Researcher: The target is a YdhG-like domain-containing protein, and its site mixes aromatic and other greasy side chains with serine- and glycine-rich loops and scattered charges. How does a binder cover the greasy parts without stranding polar groups that would rather be in water?

The target sequence is: MGIIDAHLERAATGNRAALSRVYAVAREATPDLTEGESYGMPALLYRGKGFVAALESKSHLGLYPFSGKVLPAISDRLAGFDWSQGALKFTAQHEIPDDLLHLIFETRRGEIDAQLDRKKR

The starting minibinder, 64 residues long, is: MKPEDMTEEEFRELFKKFLEEMIEDNPPEVGMELVEQLIETGSPKEKPYFMAMKEAVERMIENQ

This is the structural model for those sequences.
């Protein structure tokens, strides 16, 4: 059992499916994700960088793309959700649509690729 | 004693990793969101350590 599955077992039963779905869509959309930690928290990693965490809070769920630029760059697509530079808030009753999840993941992947490809040069 | 709570050494290691990620990966606003989630969901024993982490994040924001 991986560290993300272990963390999901600690979530309230009604939230587990919604959190798990974020990770499932990420894995479907993005090659070569690994499980690890980012900011000391369970996360999927892309090329060693924090890619996404989906975490339970007291009154909502949060998607954390480990970037202050991803959500602002697509803010015209975030209507209907509470969000900040570092977090997109949702609930099990109002989940993030698949097309928006793909956009978030494509944006974060592109950010990581651009960052790491610059360093190689 | 239940081993589920973090030890002091474990908190120091978490704090070190947290700061390293903020310096490398940029805006402290990301760290602020994550530390506030930790505070909200932390045990009573853990919350004071997470509050100290939040103060460090706040100082980094001030120094930018």
């Amino acid at each position: 059992m991986g560290i993300i599955d272990a963390h999901l077992e600690r979530a309230a039963t009604g939230n587990r499916a919604a959190l798990s779905r974020v990770y499932a869509v990420a894995r479907e959309a993005t090659p070569d994700l690994t499980e690890g930690e980012s900011y000391g928290m369970p996360a999927l990693l892309y090329r060693g960088k924090g890619f996404v965490a989906a975490l339970e809070s007291k009154s909502h769920l949060g998607l954390y793309p480990f970037s202050g630029k991803v959500l602002p760059a697509i803010s015209d697509r975030l209507a209907g959700f509470d969000w900040s530079q570092g977090a997109l808030k949702f609930t099990a009753q109002h989940e993030i649509p698949d097309d928006l999840l793909h956009l978030i993941f494509e944006t974060r992947r592109g950010e990581i690729d651009a960052q790491l490809d610059r360093k190689k040069r | 004693m239940k081993p589920e709570d973090m030890t002091e050494e474990e908190f120091r290691e978490l704090f070190k990793k947290f700061l390293e990620e903020m310096i490398e990966d940029n805006p402290p606003e990301v760290g602020m969101e994550l530390v506030e989630q930790l505070i909200e969901t932390g045990s009573p024993k853990e919350k004071p350590y997470f509050m100290a982490m939040k103060e460090a994040v706040e100082r980094m924001i001030e120094n930018q």

Modeller: The structures and outcomes I describe are all computed predictions, not measurements, and real binding may differ.

Researcher: Take E29T with V30Q, in the binder's second helix. The starting design has no reliable placement on the target, so neither old residue has known contacts. Keep, cut, or indifferent?

Modeller: Cut; predicted binding worsens. The mutant has no reliable placement either, so contacts cannot explain the loss.

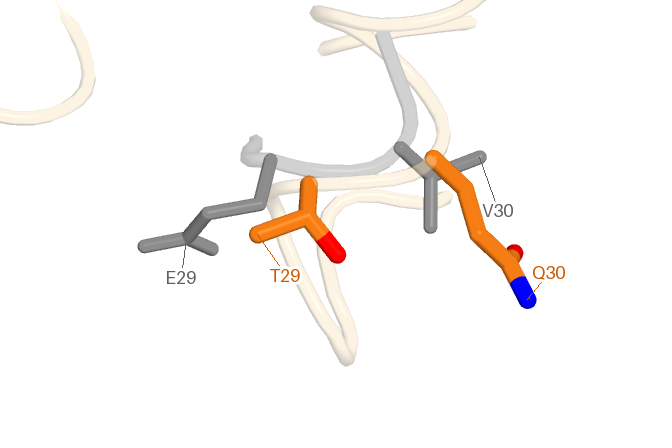
The E29T and V30Q swaps, with the old binder laid onto the new pose, old side chains gray and new ones orange; target residues, blue in close-ups, are too distant to appear here. These views use one predicted model apiece and draw its polar contacts as dashes; the text goes by what most predictions agree on, which may be fewer bonds.

Researcher: V30F with L34W puts aromatic rings at two aliphatic positions of that helix, again without known partners. Tag it better, worse or tie.

Modeller: Worse, by prediction. The binder still finds no settled position, so the cause is unclear.

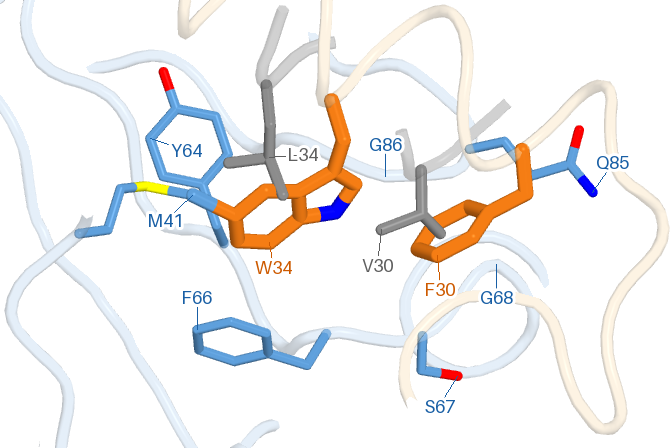
The V30F and L34W swaps near target Met41, Tyr64, Phe66 and Ser67.

Researcher: Imagine only F18Y, which adds a hydroxyl to a first-helix ring whose contacts are also undefined. How would affinity compare?

Modeller: Lower predicted affinity, with no dependable geometry to say why. The start remains the running best.

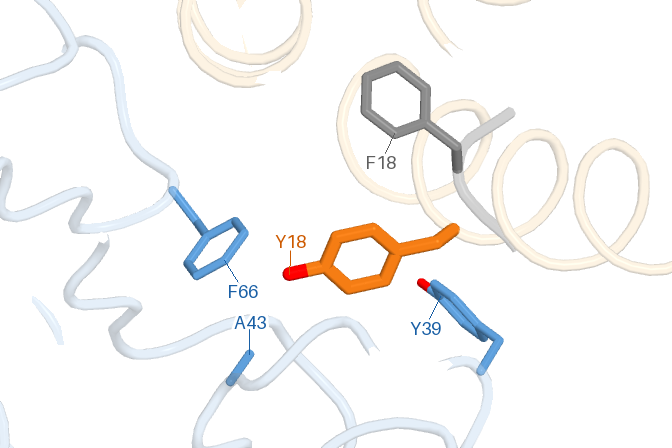
The F18Y swap, with the old binder laid onto the new pose, near target Tyr39, Ala43 and Phe66.

Researcher: V30L lengthens binder Val30, still without assigned contacts, by one carbon. What is your call?

Modeller: Keep; predicted binding improves, and this becomes the running best. The binder now takes a definite position, with Leu30 against target Phe66 and Ser67. Leucine favors helices more than valine does and reaches farther, which may help it meet that loop. The earlier glutamine and phenylalanine came with other swaps, so neither is a clean comparison.

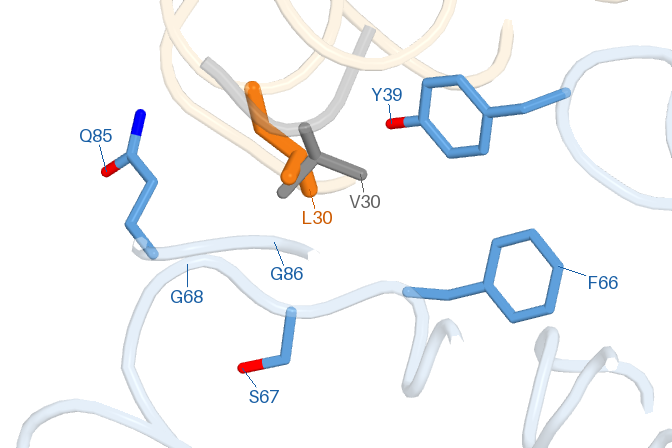
The V30L swap near target Tyr39, Phe66, Ser67 and Gly68.

Researcher: Now E33Q with Q37W, in the second helix. Binder Glu33 hydrogen-bonds to target Ser84 and the backbone of Gly86, which it also rests on. Binder Gln37 lies against target Met41 and Tyr64 and hydrogen-bonds to Ser57 and Tyr64. Better, worse or tie?

Modeller: Worse in the prediction, and the placement becomes uncertain again. Removing the charge might weaken the hydrogen bonds, or tryptophan might be too bulky; the pair does not separate these possibilities.

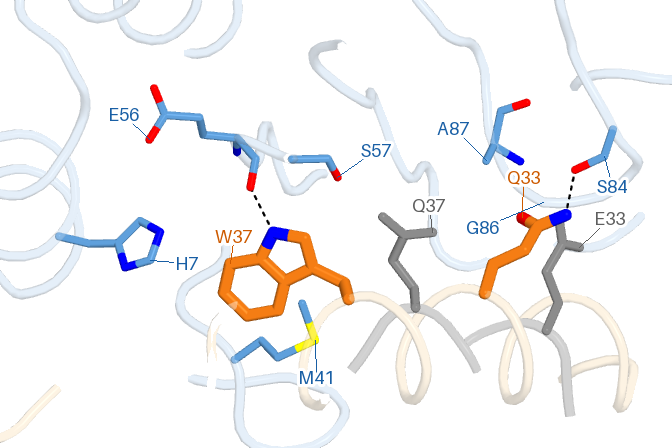
The E33Q and Q37W swaps near target Met41, Ser57, Ser84 and Gly86.

Researcher: Suppose the running best takes P3W and E33H. Pro3, in the binder's opening loop, grazes target Arg10, while Glu33 holds target Ser84 and Gly86. What happens to affinity?

Modeller: It is predicted to be far lower, with no clear docking arrangement. Histidine may be a poor substitute for a carboxylate as an acceptor here, though the tryptophan could also be responsible.

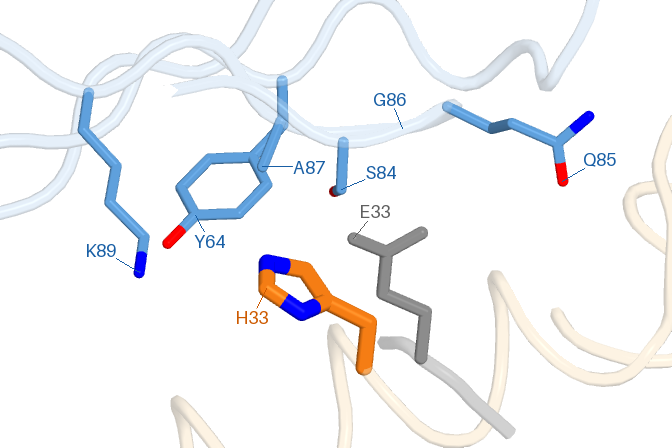
The E33H swap near target Ser84, Gln85, Gly86 and Lys89.

Researcher: E4V replaces a glutamate in the binder's opening loop that has no lasting contact with the target. Keep, cut, or indifferent?

Modeller: Indifferent; predicted binding is about flat. Valine finds no partner either, which probably explains it. Glu4 stays.

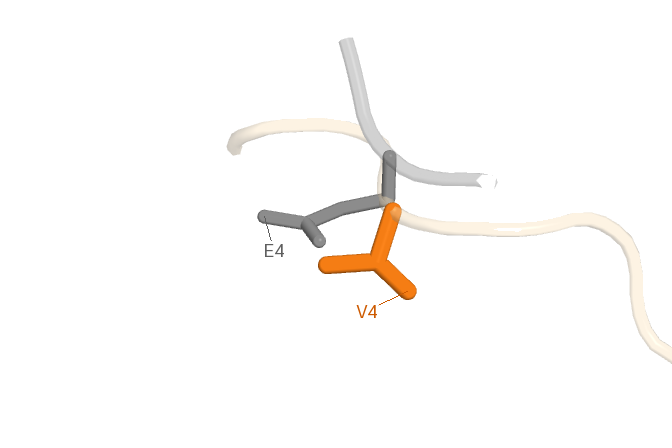
The E4V swap, with no target residue near enough to be drawn.

Researcher: How would you tag L30I with E33H? Binder Leu30 sits on target Phe66 and Ser67, and Glu33 bonds to target Ser84 and Gly86.

Modeller: Far worse, as modelled, and the binder cannot be placed with confidence. Both mutants carrying His33 fare very badly, which casts suspicion on it, but neither isolates it. Isoleucine, branched near the backbone like valine, may add its own cost.

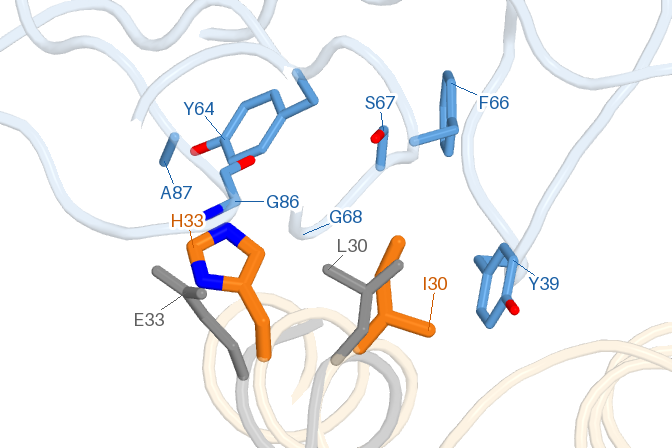
The L30I and E33H swaps, with the mutant laid onto the earlier design's pose, near target Tyr39, Phe66, Ser67 and Gly86.

Researcher: Picture L34M with T41L, both in the second helix. Binder Leu34 contacts target Tyr39, Met41 and Tyr64, while Thr41 only brushes target Glu56 and Ser57. How does affinity compare?

Modeller: Higher predicted affinity, so both swaps carry forward. Met34 lies against target Tyr39 and Gly86, and Leu41 against target Leu55 and Ser57. Binder Leu30 now also reaches target Tyr39, and the backbone of binder Glu29 hydrogen-bonds to target Gln85. In exchange, binder Met22 leaves Tyr39 and binder Gln37 loses its bond to Ser57. A better nonpolar fit along the helix is plausible, but neither swap can be credited alone.

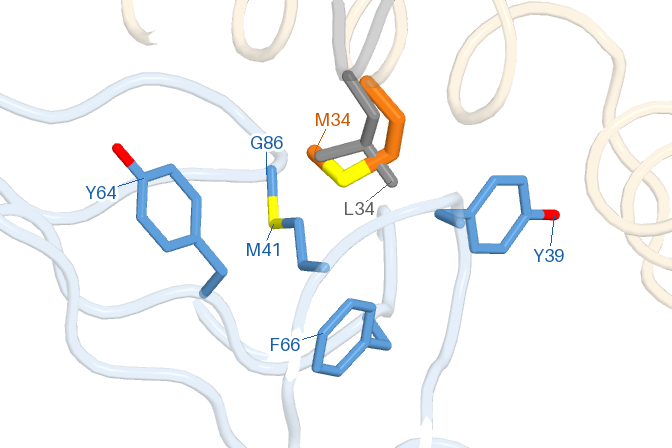
The L34M swap near target Tyr39, Met41, Tyr64 and Gly86.

Researcher: Give me a call on D25Q. Asp25, in the binder's first helix, forms a salt bridge with target Lys49.

Modeller: Cut; predicted binding worsens sharply, and the placement is no longer trustworthy. Glutamine is longer and neutral, so it cannot preserve the ion pair. Because this swap comes alone, it suggests that the acid helps anchor the binder.

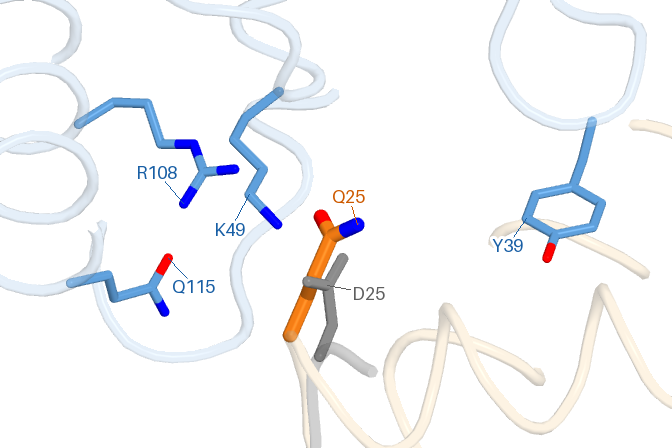
The D25Q swap near target Tyr39, Lys49, Arg108 and Gln115.

Researcher: L41A trims the binder leucine that rests on target Leu55 and Ser57. Better, worse or tie?

Modeller: Worse, by prediction. Alanine only skims target Glu56 and Ser57, and the backbone bond from binder Glu29 to target Gln85 goes. Threonine made similarly faint contact, so this position probably needs a longer side chain to reach target Leu55.

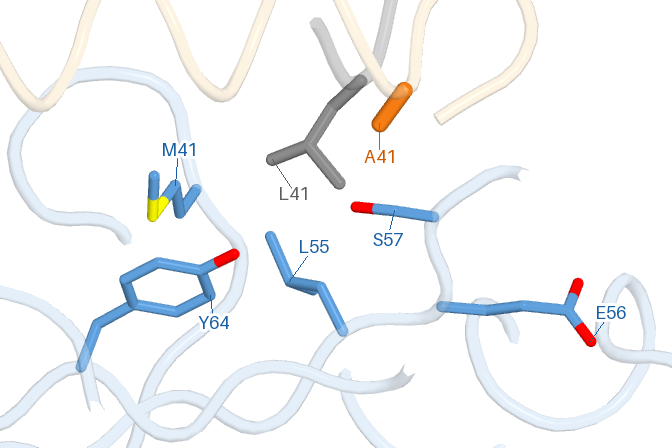
The L41A swap near target Leu55, Glu56 and Ser57.

Researcher: Imagine K17R with L30F. Lys17, in the binder's first helix, has no steady partner, and Leu30 touches target Tyr39, Phe66 and Ser67. Where does affinity go?

Modeller: Up, in the prediction, and both join the running best. Arg17 forms a salt bridge with target Glu37, while Phe30 keeps leucine's contacts and adds target Gly68. Binder Glu33 now leans on target Gln85, but hydrogen bonds drop out from binder Glu29, Glu33 and Gln37 to target Gln85, Gly86 and Tyr64, respectively. The ion pair, the broader ring or both may outweigh those losses. Phe30 also appeared in a losing mutant with Trp34, so its surroundings seem to matter.

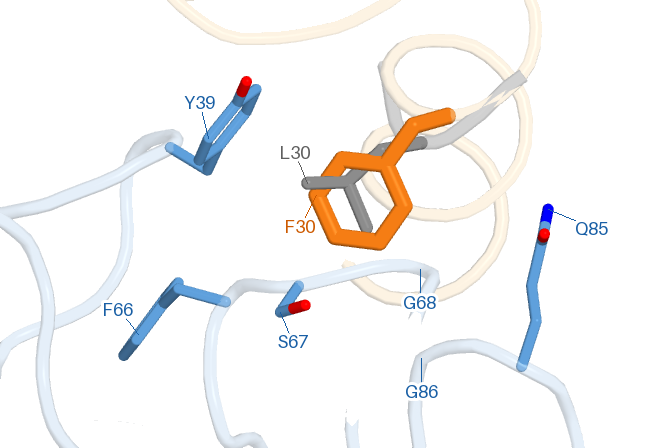
The L30F swap near target Tyr39, Phe66, Ser67 and Gly68.

Researcher: P3D puts an acid in place of binder Pro3, which now sits against target Arg10. Keep, cut, or indifferent?

Modeller: Indifferent; computed binding hardly moves, and Pro3 stays. Aspartate makes only glancing contact with Arg10 and no salt bridge. Nearby opposite charges do not necessarily pair.

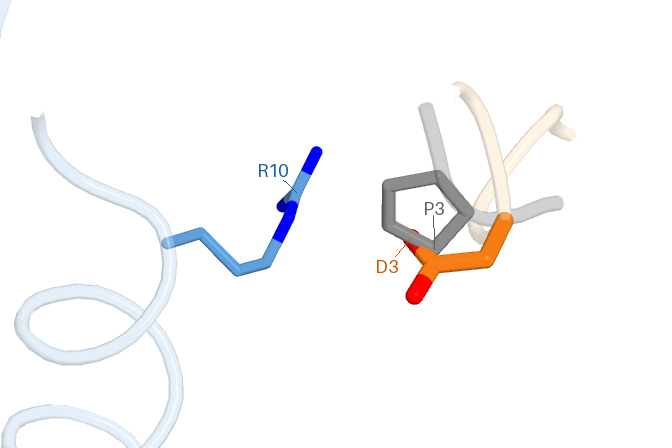
The P3D swap beside target Arg10.

Researcher: Tag E29H with E40Y, in the second helix. Binder Glu29 just grazes target Gln85, and Glu40 hydrogen-bonds to target His60.

Modeller: Far worse, as predicted. His29 still only grazes Gln85, while Tyr40 gives up the His60 bond and lies against target Ser57 and Lys58. Binder Leu41 loses target Leu55, and binder Glu33 comes off Gln85, although binder Asp25 and Gln37 gain hydrogen bonds to target Gln115 and Tyr64, respectively. Tyrosine may disturb that end of the helix, but histidine's share is unknown.

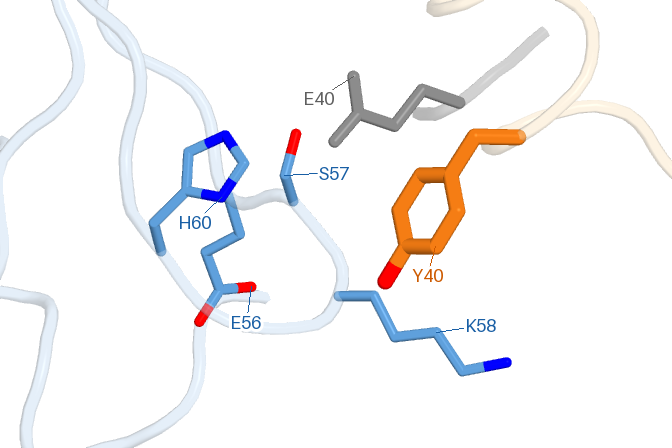
The E40Y swap near target Glu56, Ser57, Lys58 and His60.

Researcher: Suppose the only change is P27D. Pro27, in the loop between the binder's first two helices, makes no persistent contact. How would affinity compare?

Modeller: Higher predicted affinity, giving a new running best. Asp27 forms a salt bridge with target Lys69, the likely source of the gain. The backbone of binder Glu21 gains a hydrogen bond to target Tyr39. The bonds from binder Glu29 to target Gln85 and from binder Glu33 to target Gly86 return, though Glu33 stops leaning on Gln85.

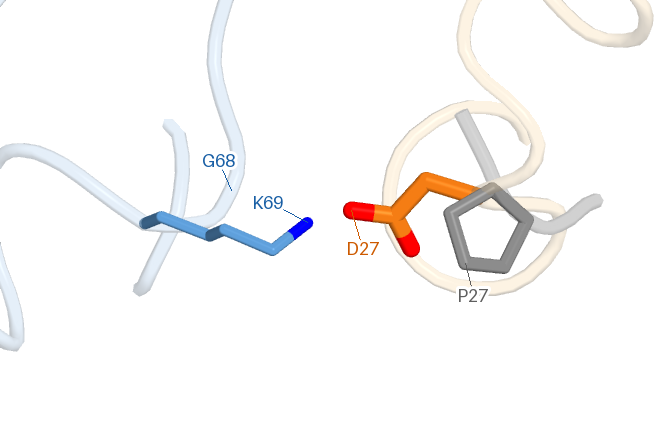
The P27D swap near target Gly68 and Lys69.

Researcher: What is your call on E29Q? Binder Glu29 bonds to target Gln85 through its own backbone.

Modeller: Indifferent; predicted binding is roughly level, so Glu29 stays. Glutamine makes the same bond, presumably because a backbone contact depends little on side-chain charge.

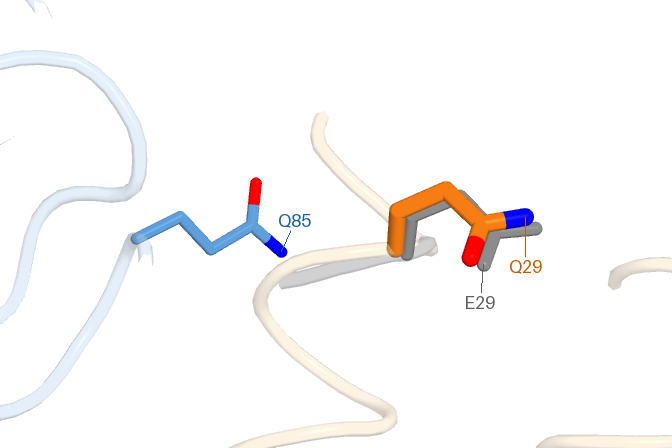
The E29Q swap beside target Gln85.

Researcher: Consider K2Y with E33D. Lys2, in the binder's opening loop, has no stable contact. Glu33 hydrogen-bonds to target Ser84 and the Gly86 backbone, and rests on that glycine. Better, worse or tie?

Modeller: Better, by prediction, and both are kept. Tyr2 hydrogen-bonds to the backbone of target Gly40 and lies against target Pro42. Binder Met1 gains contact with target Met41 and Pro42, plus a backbone hydrogen bond to target His7. The shorter Asp33 keeps glutamate's hydrogen bonds without resting on Gly86, while binder Glu29 and Gln37 lose bonds to target Gln85 and Tyr64. The newly engaged opening loop may explain the gain, but the swaps are not separated.

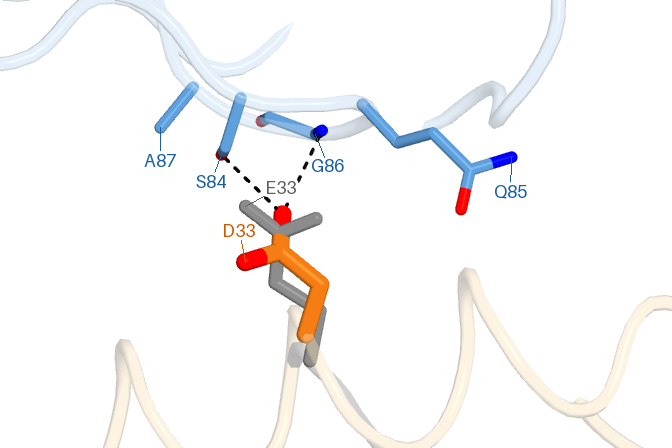
The E33D swap near target Ser84, Gln85, Gly86 and Ala87.

Researcher: Which design is best overall?

Modeller: That last mutant, which is predicted to be far better than the start and has a confidently modelled interface. It carries K2Y, K17R, P27D, V30F by way of leucine, E33D, L34M and T41L.

Its sequence is: MYPEDMTEEEFRELFKRFLEEMIEDNDPEFGMDMVEQLIELGSPKEKPYFMAMKEAVERMIENQ

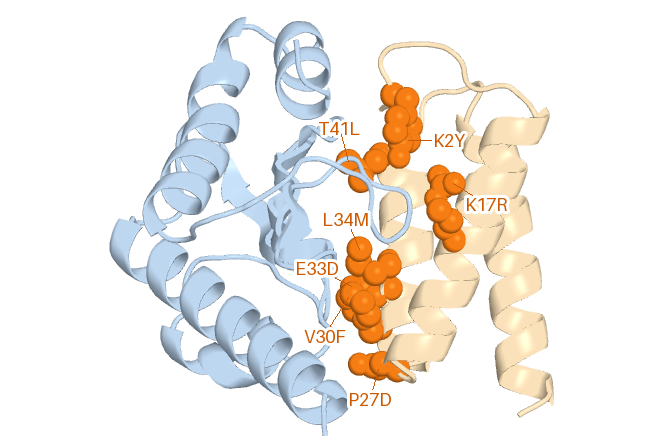
The whole final complex, with the target pale blue, the binder pale orange and the side chains that differ from the start as orange spheres.

Researcher: So what does this target want from a binder?

Modeller: The predictions favor a nonpolar face over target Tyr39, Met41, Leu55, Tyr64 and Phe66. On the binder, that means leucine or phenylalanine at 30, methionine at 34 and a side chain with leucine's reach at 41, supported by Phe18, Gln37 and Leu38. Binder Met1, Tyr2 and Pro3 extend the contact toward target Pro42 and Arg10.

Around that face, they favor matched polar groups: binder Asp25 for target Lys49, an acid at binder position 33 for target Ser84 and Gly86, binder Arg17 for target Glu37, and binder Glu40 for target His60. An aspartate at 27 also helps, though its bridge to target Lys69 is not among the final contacts. Of these polar positions, only 25 and 27 are tested by single swaps. Binder Glu21, bonded to target Ser38 and Tyr39, and binder Glu24, paired with target Lys119, also take part but are never varied.

The predictions argue against replacing the binder's Asp25 with a neutral amide or shrinking Leu41 and, in the starting design, against tyrosine at 18. With less certainty, since they come in pairs, they disfavor histidine or glutamine at 33 and large aromatics at 34, 37 and 40. Swaps that find no new partner, such as E4V, P3D and E29Q, are expected to change little.